# Side-chain replacements in a nanobody designed against a DUF3088 protein

The target was a DUF3088 domain-containing protein from Bacteroidota.

Target sequence: MMEKLFLLKPDFQDVNRDAETKYFCPPCALIEGVLSFYPKLRNELAITYVDFVRPRPAIIELIGEENQGCPVLVLEDGSFLNETDAIIQHLTENYKIGQAH

Starting nanobody, numbered sequentially rather than by an antibody scheme: QVQLVESGGGVVQTGDSLMLSCTVSGHTSSVAGTGWFRQTPRKQREFVAAIISKTGITIYGNSVKGRFTVSRDNAKNMVYLRMNSLKPEDTAVYFCAVVVRKGYNILDAKNYDYWGQGTQVTVSS

The predicted pose of the binder on its target:
Amino acid sequence: MMEKLFLLKPDFQDVNRDAETKYFCPPCALIEGVLSFYPKLRNELAITYVDFVRPRPAIIELIGEENQGCPVLVLEDGSFLNETDAIIQHLTENYKIGQAH
Amino acid sequence: QVQLVESGGGVVQTGDSLMLSCTVSGHTSSVAGTGWFRQTPRKQREFVAAIISKTGITIYGNSVKGRFTVSRDNAKNMVYLRMNSLKPEDTAVYFCAVVVRKGYNILDAKNYDYWGQGTQVTVSS
């Protein structure tokens, strides 16, 4: 069963900051960079891009309403990692890619 | 319903190795994962390492990666933390903890349901 990675779509708006400004998620962009360096990961992970605005139903269904933050990696047993460097470490150890320097 | 006992703590020198043990008893078939956390008096509990029951996947905190190894012996219901290349910064009370539920944040101490009493590790410079 494939592990599931959730990332925010780029170019989102945040009305609590500035309704006309578009943003991206820097932690998600870092992980997207790893996917860009190691494109085989796109075939080994179930990657879903979600909208900024909550609720995020795809995440809620797996790990609950309290855990909708991105990036998040959901493992086979339903446990999850929601920290960028922990996600990258897990990928380096279990998916045969380079180490983070 | 699940009881945890840590052992193996003590006073060691910088550069030494030490192995901690966690004996898990009670309803052990319900355990989804086992983690090690550590605490100093002025800080929140820090995630150290974990092992997932179903897969055997191990996760390590950044400060211990490459130096510490978590492992298990399912026949004895034991989980181990082998600590190499110890530094004064590793001085803490070390706790083992287990999760008995679905869907948990591996890194988050608040997601762990049962805790041991802790064992002190002191690393002298």
């Amino acid at each position: 069963m494939m592990e599931k990675l959730f990332l925010l779509k780029p170019d989102f708006q945040d009305v609590n900051r500035d309704a006309e400004t578009k943003y991206f998620c820097p932690p998600c962009a870092l992980i997207e960079g790893v996917l860009s360096f190691y494109p085989k990961l796109r075939n080994e992970l179930a990657i879903t891009y979600v909208d900024f605005v909550r609720p995020r139903p795809a995440i809620i269904e797996l790990i609950g309403e309290e855990n909708q933050g991105c990036p998040v990696l959901v493992l086979e047993d339903g446990s999850f990692l929601n920290e960028t460097d922990a996600i990258i470490q897990h990928l380096t150890e279990n998916y045969k890619i380079g180490q983070a320097h | 319903q699940v009881q945890l006992v840590e052992s193996g703590g003590g006073v060691v020198q910088t550069g030494d190795s030490l192995m901690l043990s966690c004996t898990v008893s009670g309803h052990t078939s319900s355990v989804a994962g086992t983690g090690w956390f550590r605490q100093t008096p002025r800080k929140q509990r820090e995630f150290v390492a974990a092992i997932i029951s179903k897969t055997g996947i191990t996760i390590y905190g950044n400060s211990v990666k490459g130096r510490f190894t978590v492992s298990r012996d399912n026949a004895k219901n034991m989980v181990y933390l082998r600590m190499n290349s110890l530094k004064p910064e590793d001085t803490a009370v070390y706790f083992c903890a287990v999760v008995v539920r679905k869907g948990y944040n591996i890194l988050d101490a608040k997601n762990y349901d049962y805790w041991g009493q802790g064992t002190q590790v002191t690393v002298s410079s």

All structures and binding changes described here were predicted by computation, and none was observed experimentally.

## Round 1

Together, K54R in CDR2 and Y104T in CDR3 produced a large predicted loss against the starting design, the initial baseline. Binder K54 had formed a salt bridge with target E76 and packed against D77, while binder Y104 had rested on target S79 and hydrogen-bonded backbone to backbone with F80. The variant could not be placed reliably, and neither replacement could be singled out.

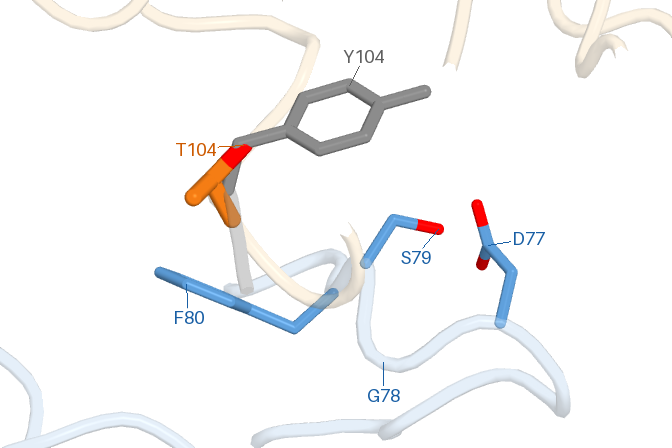
Y104T overlaid on the baseline pose near target D77, G78, S79 and F80, with the old side chain gray, the new one orange and target residues blue. These views use one predicted model apiece and draw its polar contacts as dashes; a bond that most other predictions lack is treated as absent in the text.

## Round 2

The CDR3 pair Y104H and N105S was predicted to be strongly deleterious. Binder N105 had packed against target F80 and hydrogen-bonded to N82, continuing the contacts made by its neighbour Y104. No dependable binding mode emerged. Two smaller side chains may have left this stretch poorly supported, but their effects were not separated.

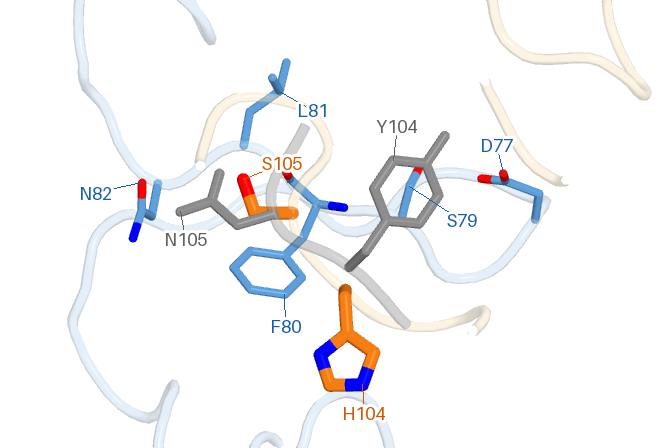
Y104H and N105S overlaid on the baseline pose near target D77, S79, F80, L81 and N82.

## Round 3

With K54R alone, the modelled interface deteriorated. Arginine kept the salt bridge to target E76 and packed against that residue, but gave up lysine's contact with D77. Positive charge by itself therefore seemed insufficient here. The loss was milder than in round 1, suggesting that Y104T had contributed there.

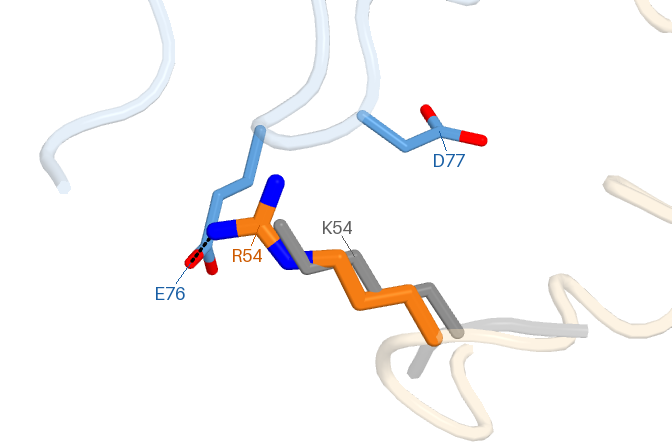
K54R beside target E76 and D77.

## Round 4

A large predicted loss followed K54N and I57E, both in CDR2. Asparagine could not retain the salt bridge to target E76, and glutamate put a charge where isoleucine had packed against target H90. The variant's position on the target was uncertain. Making the binder more negative near an acidic loop was a plausible cause, though neither replacement was isolated.

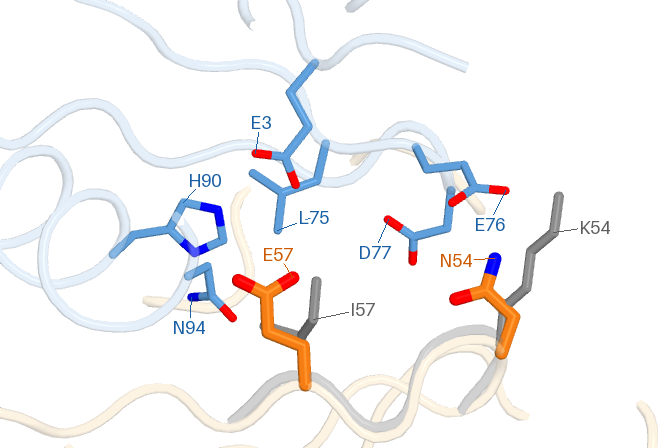
K54N and I57E overlaid on the baseline pose near target E3, L75, E76, D77, H90 and N94.

## Round 5

G103D, in CDR3, made the modelled interface deteriorate sharply. Glycine had only grazed target G78, S79 and F80, and aspartate made similarly faint contact with L62, I63, G78 and F80. A carboxylate was probably ill suited to these largely nonpolar surroundings, where it gained no bonding partner. The starting design remained the baseline.

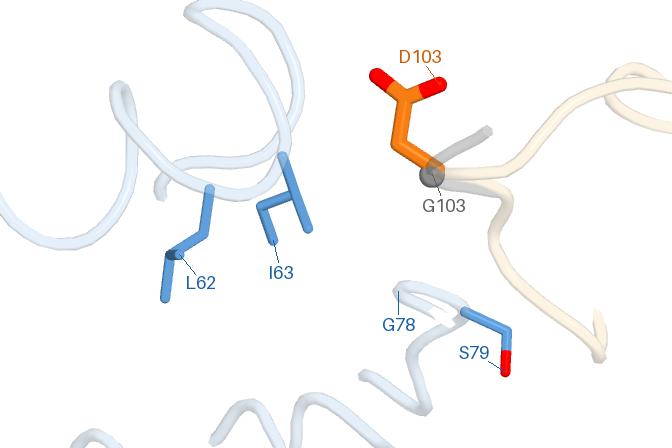
G103D near target L62, I63, G78 and S79.

## Round 6

Y104W was predicted to be beneficial. Tryptophan preserved both the packing against target S79 and the backbone hydrogen bond with F80, and it also reached D77. Its larger ring system presumably covered more of this surface without disturbing the backbone pairing. The variant became the baseline.

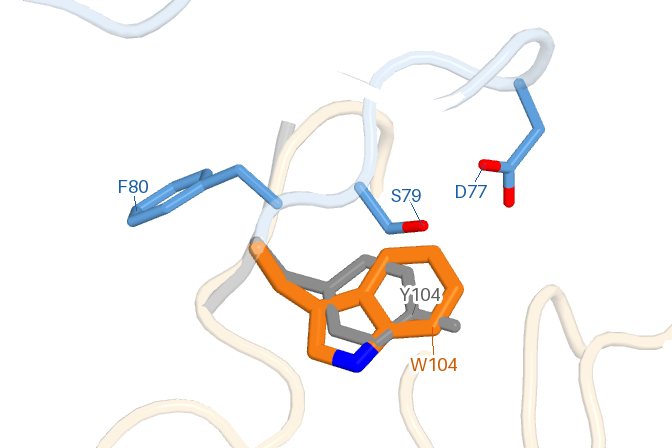
Y104W with target D77, S79 and F80.

## Round 7

The CDR2 replacement I59M was predicted to be neutral. Isoleucine had packed only against target L81, whereas the longer, flexible methionine also reached A86, Q89 and H90 on a helix. However, binder I106 lost its packing against target F80, and binder L107 lost its packing against target L81. These changes may have cancelled out, and the baseline was unchanged.

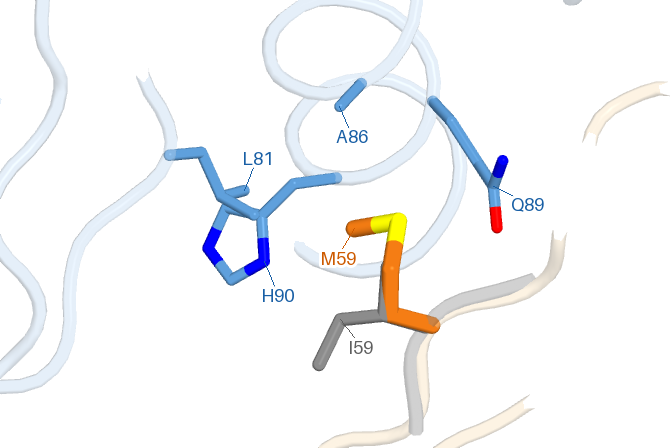
I59M with target L81, A86, Q89 and H90.

## Round 8

Combining I59M with G103A gave a predicted gain. Methionine made the same exchange of contacts as in round 7, while alanine packed against target I63, which glycine had not reached. Because I59M alone had been neutral, the gain pointed to G103A, at least alongside methionine. A small side chain may have filled spare room or restrained the loop. Both replacements entered the baseline.

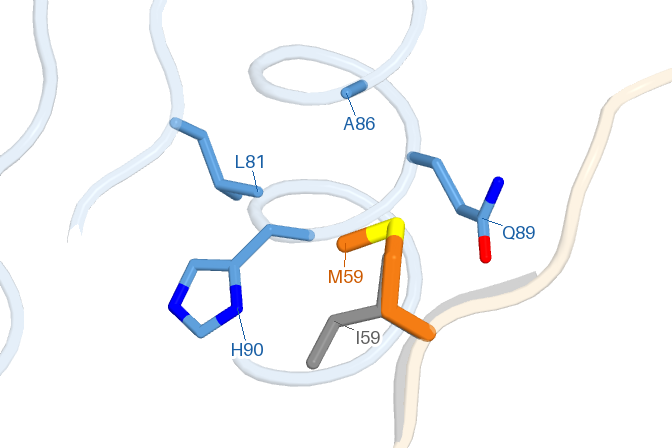
I59M beside target L81, A86, Q89 and H90.

## Round 9

I52V in CDR2 and I106N in CDR3 were jointly predicted to be highly deleterious. Binder I52 had packed against target D77. Binder I106 had lain against target S79 and L81, with its backbone hydrogen-bonded to that of F80. The variant lacked a credible pose. Shortening one hydrophobic side chain and making the other polar could each have eroded packing.

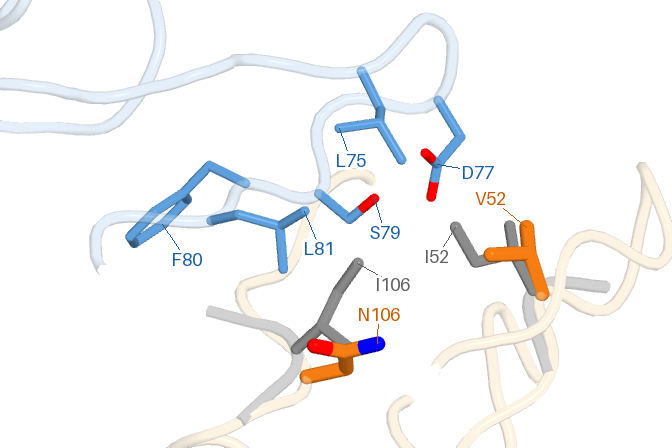
I52V and I106N overlaid on the baseline pose near target L75, D77, S79, F80 and L81.

## Round 10

N105K brought a large predicted loss. Lysine retained the contact with target F80 and the hydrogen bond to N82, and added packing against N82 and a salt bridge to E83. Binder W104 also regained a contact with target D77 that had lapsed in the baseline. These contacts did not explain the result, which showed that an added salt bridge need not improve a prediction.

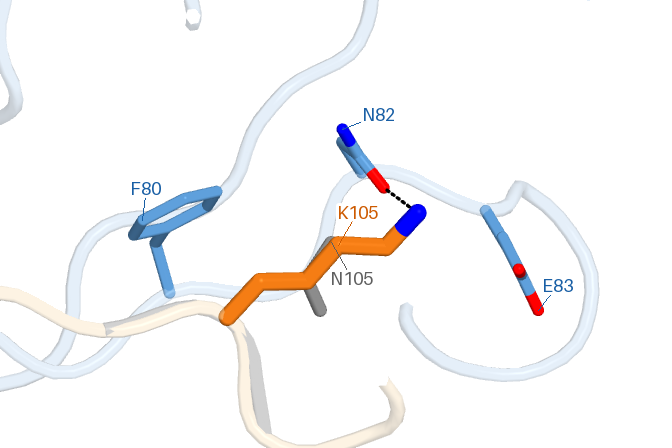
N105K with target F80, N82 and E83.

## Round 11

When T55K and I57F were introduced into CDR2, the modelled interface deteriorated markedly. Lysine formed a salt bridge with target E76, which threonine had only brushed. Phenylalanine kept isoleucine's contacts with target L75 and H90 and added E3 and N94. Binder S53 and W104 gained packing against target D77, and W104 against G78, while binder I52 lost it. The extra bulk may have shifted the loop, but the contacts gave no clear cause.

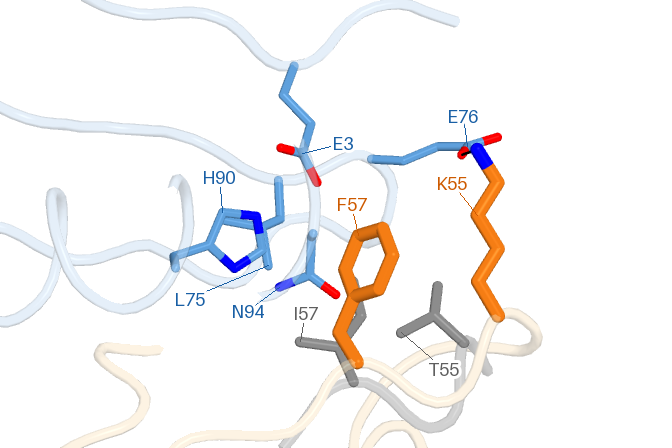
T55K and I57F with target E3, L75, E76, H90 and N94.

## Round 12

N105E was predicted to be strongly deleterious. Asparagine's contacts with target F80 and N82 could not be followed in the variant, which had no reliable pose. Since lysine had also fared badly, the position appeared to prefer a compact, neutral amide to a longer side chain of either charge.

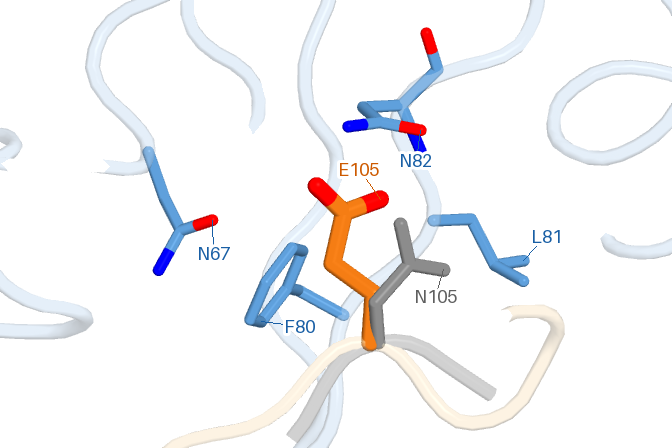
N105E overlaid on the baseline pose near target N67, F80, L81 and N82.

## Round 13

The predicted effect of A103S was neutral. Serine traded alanine's packing against target I63 for glancing contacts with L62, I63, G78 and F80. Taken with the glycine and aspartate results, this suggested that a small, uncharged side chain mattered more than the I63 contact itself. The baseline kept alanine.

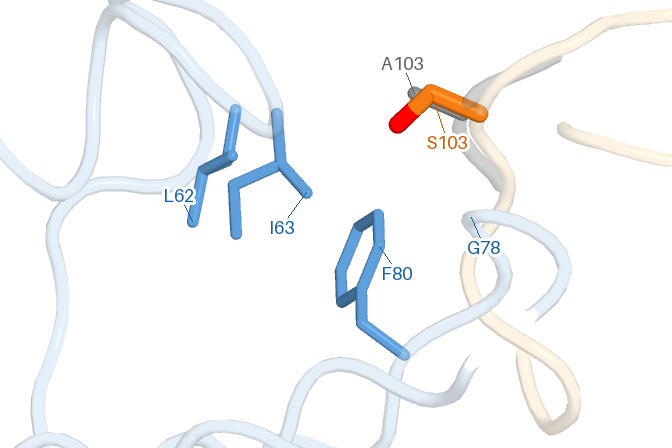
A103S near target L62, I63, G78 and F80.

## Round 14

The reversion W104Y caused a large predicted loss. In this background, both residues packed against target S79 and made the backbone hydrogen bond with F80, so the contacts did not account for the difference. The result agreed with round 6 in favoring tryptophan, perhaps for its broader surface rather than for its intermittent contact with target D77.

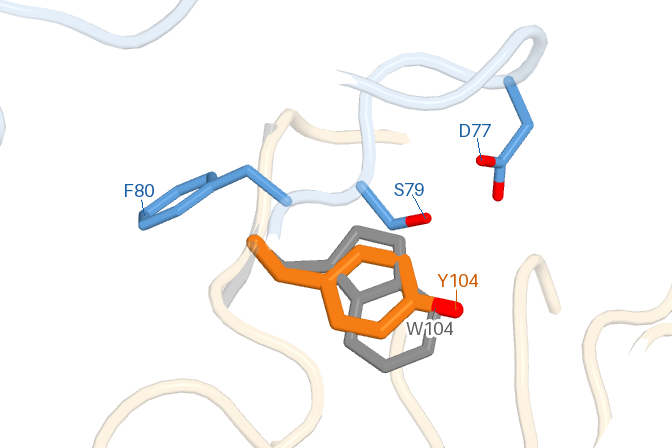
W104Y with target D77, S79 and F80.

## Round 15

K102E, in CDR3, was predicted to be deleterious. Lysine and glutamate both made only marginal contact with target D77, G78 and S79. Electrostatics offered a possible explanation, since reversing the charge could have turned a longer-range attraction to the acidic E76 and D77 of the target into repulsion.

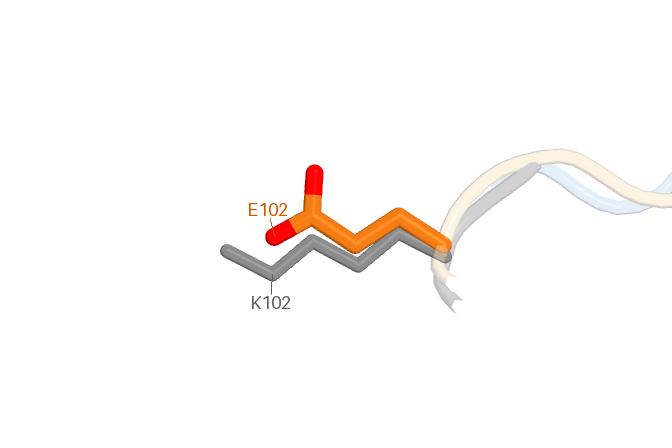
K102E, with no target residue close enough to be drawn.

## Round 16

With N111D in CDR3, the modelled interface improved. Asparagine had made no persistent contact with the target, and aspartate only skimmed target F80. So light a contact did not explain the gain, although an indirect effect on the loop's conformation was possible. D111 was carried into the baseline.

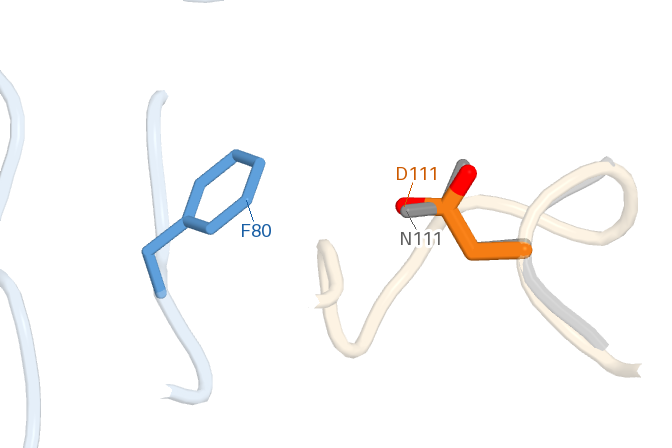
N111D near target F80.

## Round 17

I57L with I106W resulted in a large predicted loss. Leucine loosened the packing against target L75 and H90. Tryptophan retained isoleucine's contacts with target S79, F80 and L81, and added packing against L75 and a hydrogen bond to S79. Meanwhile, binder I52 and K54 both lost their packing against target D77. The bulky ring might have displaced CDR2, but the two replacements were not tested separately.

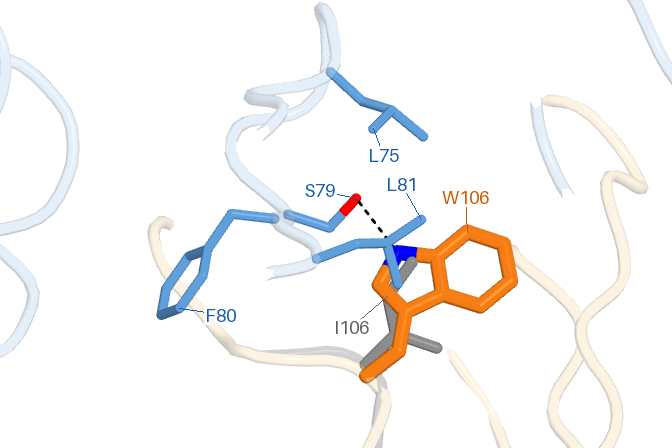
I106W with target L75, S79, F80 and L81.

## Final design and target preferences

The best design was the baseline from round 16, carrying I59M, G103A, Y104W and N111D. It showed a large predicted gain over the starting nanobody, and its interface was modelled with confidence.

Final sequence: QVQLVESGGGVVQTGDSLMLSCTVSGHTSSVAGTGWFRQTPRKQREFVAAIISKTGITMYGNSVKGRFTVSRDNAKNMVYLRMNSLKPEDTAVYFCAVVVRKAWNILDAKDYDYWGQGTQVTVSS

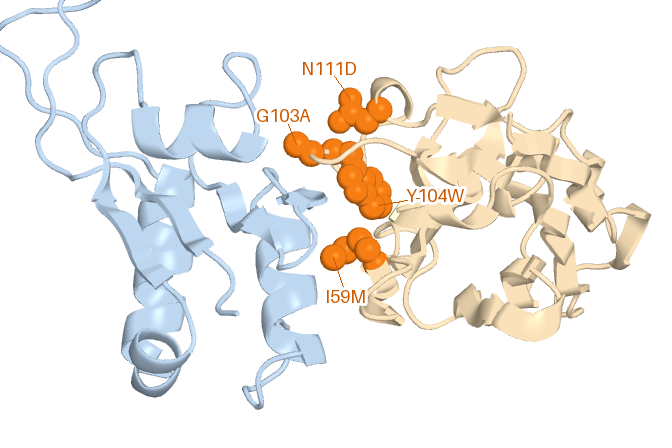
The final complex, with the target pale blue, the binder pale orange and side chains that differ from the start shown as orange spheres.

The predictions favored a binder whose CDR3 ran along target strand residues S79 to L81, with the backbones of binder W104 and I106 hydrogen-bonded to target F80. The preferred side chains were a small, uncharged one at 103 near target I63, tryptophan at 104 over S79, and asparagine at 105 beside F80 and N82. Hydrophobic I106 and L107 covered target L81 and A86, respectively. At the periphery, lysine was favored over glutamate at 102, and aspartate over asparagine at 111.

In CDR2, binder I52 and K54 packed against target D77, and lysine was preferred to arginine at 54, although its salt bridge to E76 was absent from the final model. Binder I57 lay against target L75 and H90, and position 59 accepted isoleucine or methionine next to L81. From the framework, the backbone of binder Y60 hydrogen-bonded to target Q89, and binder K65 formed a salt bridge with target E93.

The predictions argued against acidic residues at 102 and 103, either charge at 105, and a smaller ring at 104. Every change at 52, 55, 57 or 106 fared badly, but only as part of a pair, so those preferences remained tentative. Added bulk or a new salt bridge was no guarantee of a predicted gain.